# Design review: an antibody Fv against bacterial MazG

Target, nucleoside triphosphate pyrophosphohydrolase/pyrophosphatase MazG: MWDREQTHESLIRYLEEETGEFIQAVKSRDTENMKEELGDILLQVMFHSQIAKKNGKFTIDDVIDTLVSKLKRRHPHVFAGKKVDSVKEILNNWKEIKKLERRS

Starting Fv, with heavy chain (HC) and light chain (LC) each numbered sequentially: VH: EVTLKESGPALVKPTQTLTLTCTFSGFRLSMSGMSFGWIRQPPGKALEWLANIFSDGEEVYNPSLKNRLTISKDTSKNQVVLTMTNMDPVDTATYYCARVKPHGLLVWGQGTMVTVSS VL: DIQMTQSPSSLSASVGDRVTITCLASEDIIFFLAWYQQKPGKAPKLLIYAGFFLRSGVPSRFSGSGSGTDYTLTISSLQPEDFATYYCQQAFGDRITFGGGTKVEIK

The two are predicted to dock like this:
């Protein structure tokens, strides 16, 4: 067929583009654009995970679990117990830091 | 902050070749790291995608028009160029260029109206 | 090519109404879907990407939902500036296709 569906390989060019834009935002000290470009990089993670899910390989939950397992193994004192077992807890910790920034 | 502007003839005769230029301003990033596309819209009708040129240089064309279209990038001039051969009155439309991302056409030019008639 | 069937082709609504527009893809596009708003004489404007994320500056009354082949744009309380034509677009294939558009008119 003539139409090619997106693949992990076909999306590489976009990940490179978003990474390059983030690097340029850092070099120009453009904090708002840095935030936007990090969001675009996270979107690439989401799209690759959706492609992997469609292909029966893994999901975004698997990607997150792999990261959490790695953190617990390498930093057991920080991630001991069940309190930091999900992306939700990690994201909540970041929200708490943001609340403290607003008070200052 | 980034803008796109289409330029080219407003009137083209049947059988002639249309050349449209999209000029990028407000940024100095390498165009070789960016992807672009062309879209047209006949008066009162739906949007129709024409072609993309990706950051890696790959070109993809609307299969119903593939033998008529050529897209290229000239990073030294901050330009993307579309050539469409053998123009016909049914090709009368507003032509837009846009910056392409997998999540959508992020930035659009204002468009340029091209009329094909004798 | 991946076909996009957009419905309805037009609708009439009053300010304050809830408006729902749907797009059906001919195959699973796994959230590679965007929604655009176009006012007469203007270029389209990206509203929603990846099926449900609002572009910066888009009012929260706009929302996207759906998955797989079925995607929906909702305007929770229509405003005067929302009378426009709306398009969906898939980018899961390298060959971009648009829906046929939905014209939202004042009743």
């Amino acid at each position: 067929m003539w139409d090619r569906e997106q693949t992990h390989e076909s999306l590489i060019r976009y990940l490179e583009e978003e990474t390059g834009e983030f690097i340029q935002a850092v070099k120009s000290r453009d904090t708002e654009n840095m935030k936007e470009e990090l969001g675009d990089i996270l979107l690439q993670v989401m799209f690759h995970s959706q492609i992997a899910k469609k292909n029966g390989k893994f999901t975004i939950d698997d990607v997150i679990d792999t990261l959490v397992s790695k953190l617990k193994r390498r930093h057991p004192h920080v991630f001991a117990g069940k309190k930091v077992d999900s992306v939700k807890e990690i994201l909540n910790n970041w929200k708490e830091i943001k609340k403290l920034e607003r008070r200052s | 902050e980034v803008t796109l502007k289409e330029s080219g003839p407003a009137l083209v005769k049947p059988t002639q070749t249309l050349t449209l230029t999209c000029t990028f301003s407000g940024f100095r990033l390498s165009m070789s790291g960016m992807s672009f596309g062309w879209i047209r819209q006949p008066p009162g009708k739906a949007l129709e995608w024409l072609a993309n040129i990706f950051s890696d240089g790959e070109e993809v064309y609307n299969p119903s028009l593939k033998n008529r279209l050529t897209i290229s990038k000239d990073t030294s001039k901050n330009q993307v160029v579309l050539t469409m051969t053998n123009m016909d009155p049914v090709d009368t439309a507003t032509y837009y260029c846009a910056r392409v991302k997998p999540h959508g056409l992020l930035v659009w030019g204002q468009g340029t109206m091209v009329t094909v008639s004798s | 090519d991946i076909q996009m069937t957009q419905s309805p082709s037009s609708l009439s609504a009053s300010v304050g109404d809830r408006v729902t527009i749907t797009c059906l893809a001919s195959e699973d596009i796994i959230f590679f879907l965007a929604w655009y708003q176009q006012k007469p004489g203007k270029a389209p404007k990206l509203l929603i990407y990846a099926g449900f994320f609002l572009r910066s500056g888009v009012p929260s009354r706009f929302s996207g939902s759906g998955s797989g082949t079925d995607y929906t744009l909702t305007i929770s309380s229509l405003q005067p500036e929302d009378f426009a034509t709306y398009y969906c677009q898939q980018a899961f294939g390298d060959r971009i296709t648009f829906g046929g558009g939905t014209k939202v008119e004042i009743k």

All structures, and the effect of every sequence change, were inferred from computational predictions rather than measured.

## Around target F47

The first variant carried LC F32A, in CDR-L1, where the phenylalanine had rested against target Q6, L11 and F47. It was predicted to be a worse binder than the starting design. Alanine made no steady contact, and LC I30 and LC A50 lost their hold on target I51 and F47, respectively. The ring probably filled a largely hydrophobic space and helped seat the residues around it.

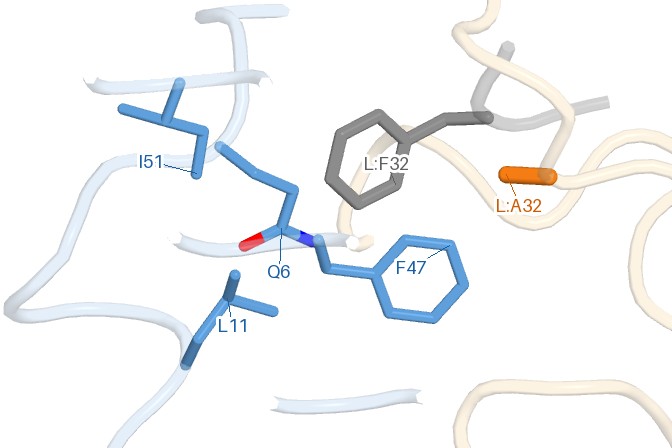
LC F32A, with the old side chain in gray, the new one in orange, and target Q6, L11, F47 and I51 in blue. Only one of the repeated predictions is pictured each time, with dashes for its possible hydrogen bonds; some don't hold up in repeat predictions, and the text doesn't count them.

HC P102S replaced a CDR-H3 proline that lay against target Y14 and F47. The substitution enhanced predicted affinity, and this variant became the working design. Serine kept both contacts and added a hydrogen bond to target Q44. A small side chain with a hydroxyl seemed to suit this polar spot among aromatics, although a freer backbone may also have helped.

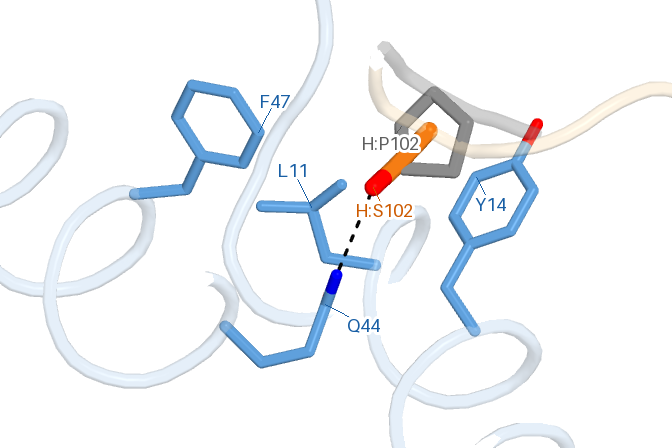
HC P102S with target L11, Y14, Q44 and F47.

## The light-chain face

LC I30W enlarged a CDR-L1 residue that touched target Q50, I51 and K54. The result was no appreciable shift in predicted binding, and isoleucine stayed. Tryptophan lay along target K53 and K54, while LC F32 picked up target I51, so the gains and losses may have balanced.

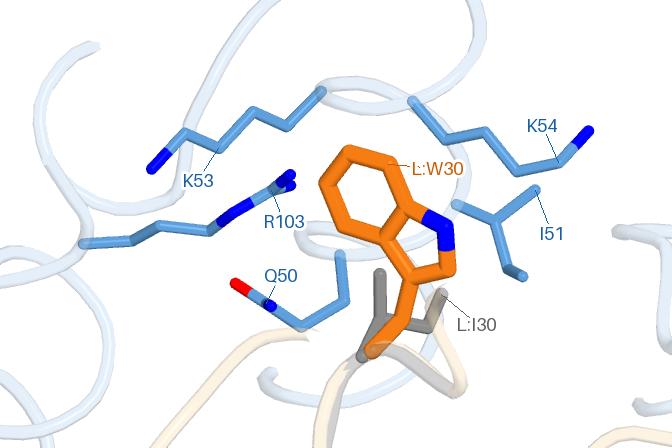
LC I30W with target Q50, I51, K53, K54 and R103.

In CDR-L2, LC F53I removed a ring that sat against target L43 and M46. Introduced into the working design, it produced no net change in modelled binding and was not kept. Isoleucine only grazed target L43, which suggested that the ring's hydrophobic contacts had contributed little.

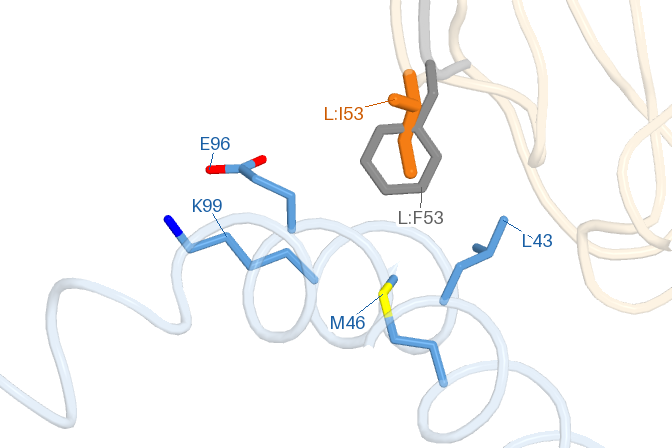
LC F53I with target L43, M46, E96 and K99.

LC E27R reversed the charge of a CDR-L1 glutamate lying near the likewise negative target E5. The model suggested that this left affinity about where it was, so glutamate remained. Arginine did turn the like-charge pairing into a salt bridge with target E5. Water may have screened these charges enough to make the exchange unimportant.

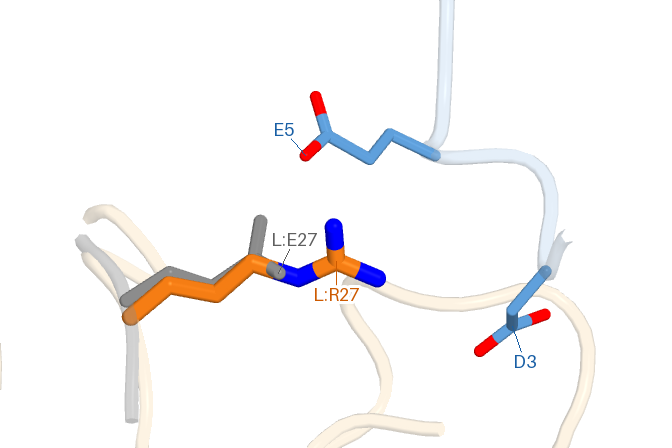
LC E27R with target D3 and E5.

LC F32Y added a hydroxyl to the ring that contacted target Q6, L11 and F47. This variant was predicted to be a worse binder than the working design and was dropped. Tyrosine still reached target Q6 and F47 but no longer L11, perhaps because the hydroxyl was hard to accommodate in nonpolar surroundings. Together with the alanine result, this pointed to a site closely fitted to phenylalanine.

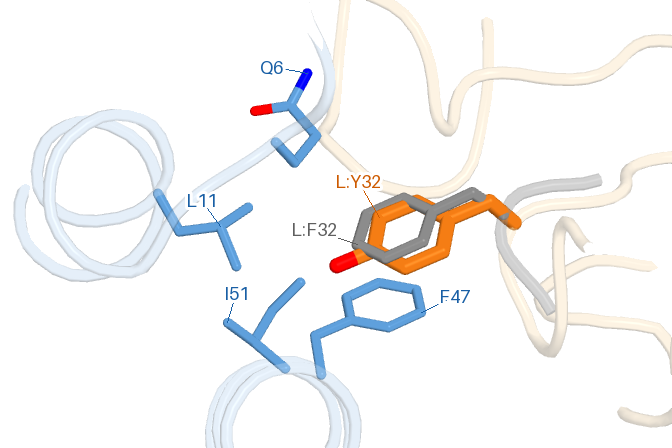
LC F32Y with target Q6, L11, F47 and I51.

LC D94L replaced a CDR-L3 aspartate that lay against target R4, formed a salt bridge with it and hydrogen-bonded to target Q6. Its backbone also bonded to target D3 and to the backbone of R4. The substitution enhanced computed affinity and joined HC P102S in the working design.

Of those polar links, leucine kept only the backbone bond to target R4, and it settled against target R4, E5 and Q6. Next door, LC R95 stopped packing against target D3. The benefit may have come from the new packing, or from removing a negative charge that was costly to desolvate and lay near the acidic target D3 and E5.

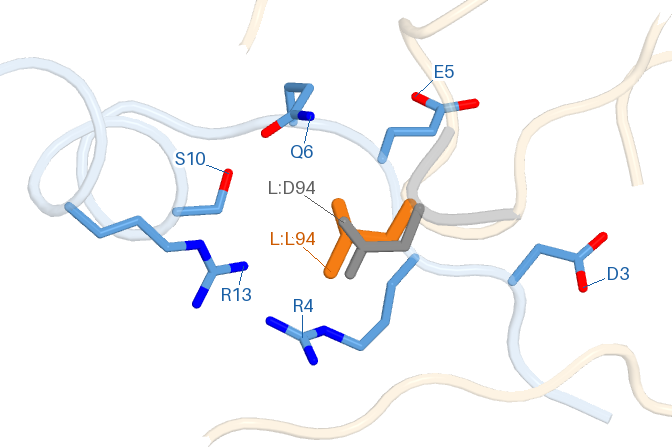
LC D94L with target D3, R4, E5, Q6, S10 and R13.

## The CDR1 loops and CDR-H2

HC M31I altered a CDR-H1 residue with no steady target contact. It brought no real shift in predicted binding and was not carried forward. Isoleucine was equally uninvolved. Elsewhere, HC L29 met target E21 and Q24, and HC R99 formed a salt bridge with target E17, without evident benefit.

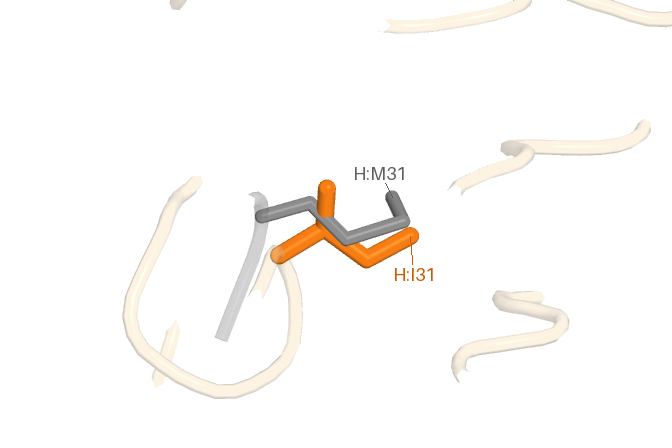
HC M31I, with no target residue near enough to be drawn.

In CDR-H2, HC D56Y replaced an aspartate that both touched target R13 and paired with its charge. It produced a loss in modelled binding, and the working design kept aspartate. Tyrosine still leaned on target R13 but could not form the salt bridge. HC S35 and HC S55 lost their hydrogen bonds to target E17, and HC F54 lost contact with target Y14.

New contacts from HC L29 to target G20 and E21, and a salt bridge from HC R99 to target E17, did not compensate. The missing charge pair was a plausible cause, though the loop's other contacts had changed too.

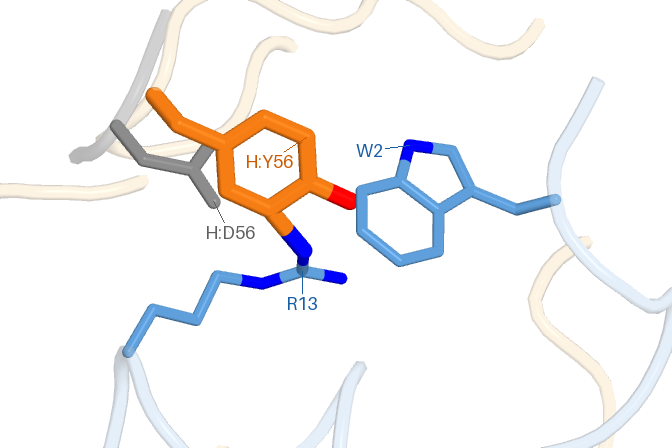
HC D56Y with target W2 and R13.

Back in CDR-L1, LC I30H put a polar ring where isoleucine had touched target Q50, I51 and K54. The model left affinity about where it was, and the substitution was not adopted. Histidine contacted only target K54. As with tryptophan, this position's contacts with target Q50 and I51 appeared dispensable.

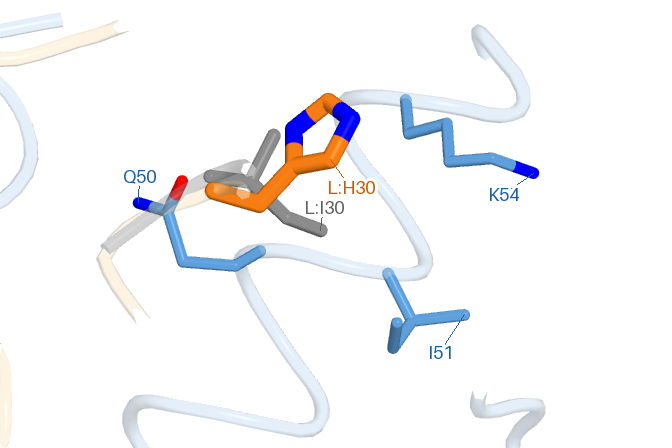
LC I30H with target Q50, I51 and K54.

HC S55P replaced a CDR-H2 serine that sat against target E17 and hydrogen-bonded to it. The variant was predicted to be about as good a binder as the working design, which stayed unchanged. Proline touched target R13 instead, and HC R99 gained a salt bridge to target E17.

HC S35 lost its bond to target E17, HC F54 lost target Y14, and HC D56 lost its packing against target R13 but kept the salt bridge. Several of these losses had also accompanied HC D56Y, which strengthened the inference that the salt bridge had mattered there.

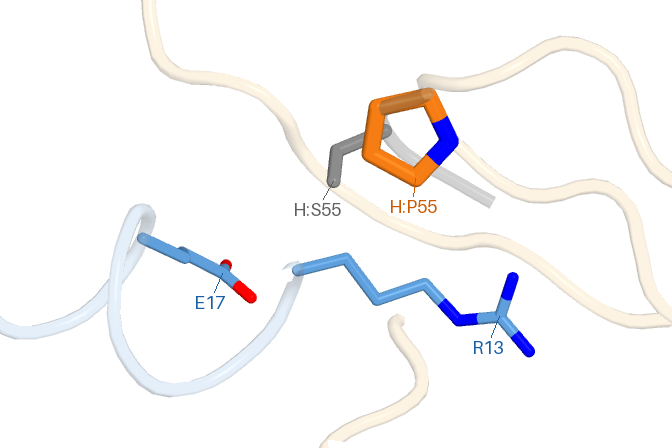
HC S55P with target R13 and E17.

HC R28Q removed the charge from a CDR-H1 residue that only brushed target Q24 and S28. The substitution was neutral for predicted affinity and was not retained. Glutamine brushed the same residues, consistent with a peripheral position.

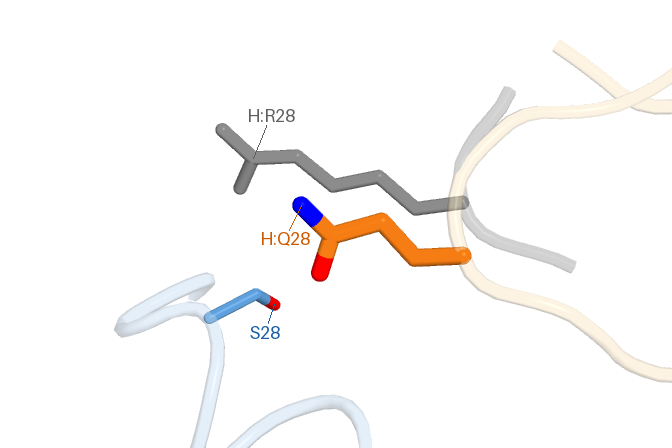
HC R28Q with target S28.

## The CDR3 loops and the interface rim

HC K101R exchanged a CDR-H3 lysine that formed salt bridges with target E18 and E21. Modelled binding showed no clear shift, so lysine stayed. Arginine paired with target E18, E37 and D40. HC H103 gave up target F47 to touch and hydrogen-bond with target D40, and HC F54 lost target Y14. This acidic patch apparently offered partners for either positive side chain.

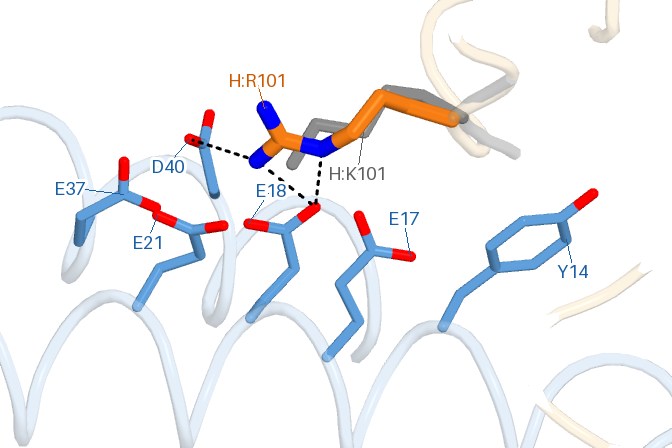
HC K101R with target Y14, E17, E18, E21, E37 and D40.

LC F31L shrank a CDR-L1 residue that rested against target Q50, L100 and S104. In the working design it produced no net change in computed binding, and phenylalanine was kept. Leucine made only glancing contact with target F47 and Q50. This ring therefore seemed less important than its neighbour, LC F32.

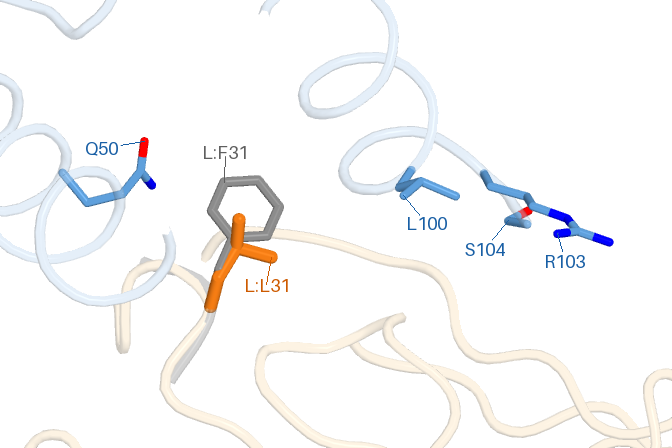
LC F31L with target Q50, L100, R103 and S104.

HC S102T added a methyl group to the CDR-H3 serine that touched target Y14 and F47 and hydrogen-bonded to target Q44. The model suggested that affinity stayed about where it was, and serine remained. Threonine preserved all these interactions, fitting the idea that the hydroxyl was the useful feature.

HC H103 again traded target F47 for D40. LC L94 also lost its packing against target E5 and Q6, a hint that this packing was not the whole explanation for the earlier gain from leucine.

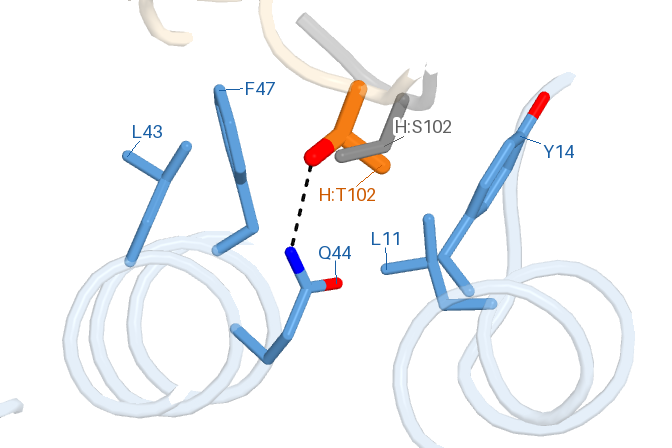
HC S102T with target L11, Y14, L43, Q44 and F47.

HC G33D introduced an acidic side chain at a CDR-H1 glycine that scarcely reached target E17. The variant was predicted to bind about as well as the working design and was set aside. Aspartate's contact with target E17 was just as faint, probably too faint for the like charges to matter.

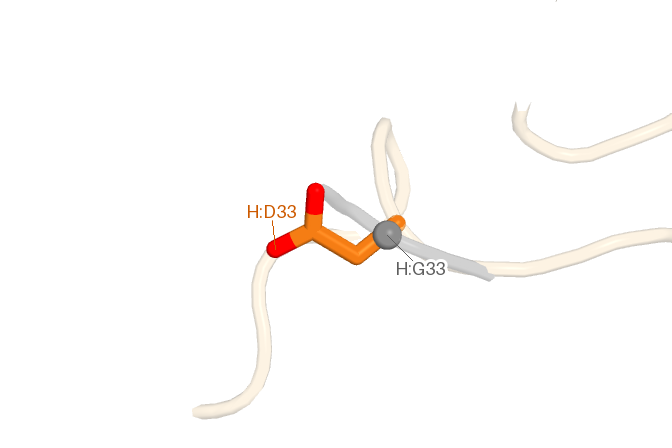
HC G33D, with no target residue close enough to be shown.

In CDR-L3, LC F92Y modified a residue that lay against target E5, Q6 and K54 and shared a backbone hydrogen bond with Q6. The substitution was neutral with respect to predicted affinity and was not taken up. Tyrosine kept those contacts and hydrogen-bonded to target K54, as did the backbone of LC D28, while LC L94 lost its packing against target E5 and Q6. The new bonds may have offered little over the lysine's bonds to water.

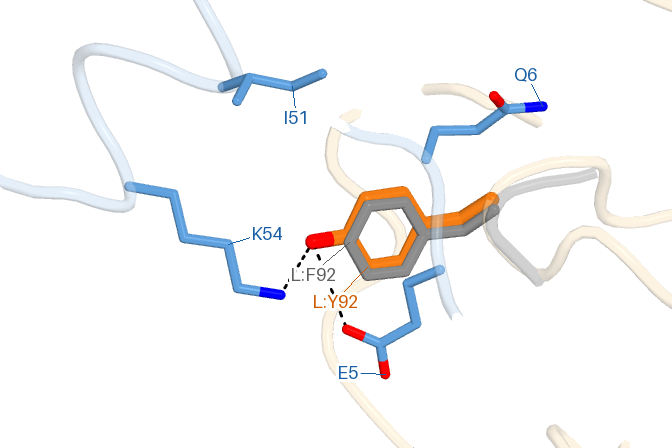
LC F92Y with target E5, Q6, I51 and K54.

## The interface as a whole

The best design combined HC P102S and LC D94L: VH: EVTLKESGPALVKPTQTLTLTCTFSGFRLSMSGMSFGWIRQPPGKALEWLANIFSDGEEVYNPSLKNRLTISKDTSKNQVVLTMTNMDPVDTATYYCARVKSHGLLVWGQGTMVTVSS VL: DIQMTQSPSSLSASVGDRVTITCLASEDIIFFLAWYQQKPGKAPKLLIYAGFFLRSGVPSRFSGSGSGTDYTLTISSLQPEDFATYYCQQAFGLRITFGGGTKVEIK

It was predicted to bind far better than the starting design, with moderate confidence in the modelled interface.

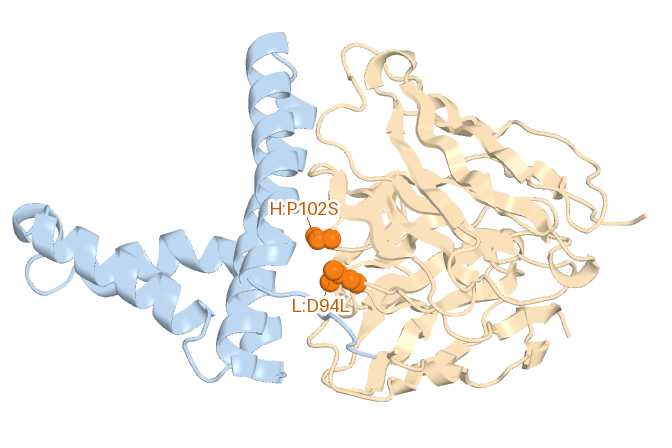
The final complex, with the target in pale blue, the binder in pale orange, and the side chains changed by HC P102S and LC D94L as orange spheres.

The predictions favored a close fit around target F47. That meant phenylalanine at LC 32, also reaching target Q6 and L11, and a small hydroxyl-bearing residue, serine or threonine, at HC 102 to bond with target Q44. Along target R4 to Q6, they favored leucine over aspartate at LC 94, with backbone hydrogen bonds from LC 92 and LC 94 in place.

On the charged surface, they favored aspartate at HC 56 opposite target R13. Lysine and arginine served equally at HC 101 near target E18, although no uncharged residue was tried there. LC 27, 30, 31, 53 and 92 and HC 28, 31, 33 and 55 tolerated the substitutions tested without predicted gain.

The changes to avoid, by these predictions, were removing or hydroxylating the LC F32 ring and trading the charge of HC D56 for aromatic bulk. Extra polar contacts with target E5 or K54 were not enough to raise predicted affinity.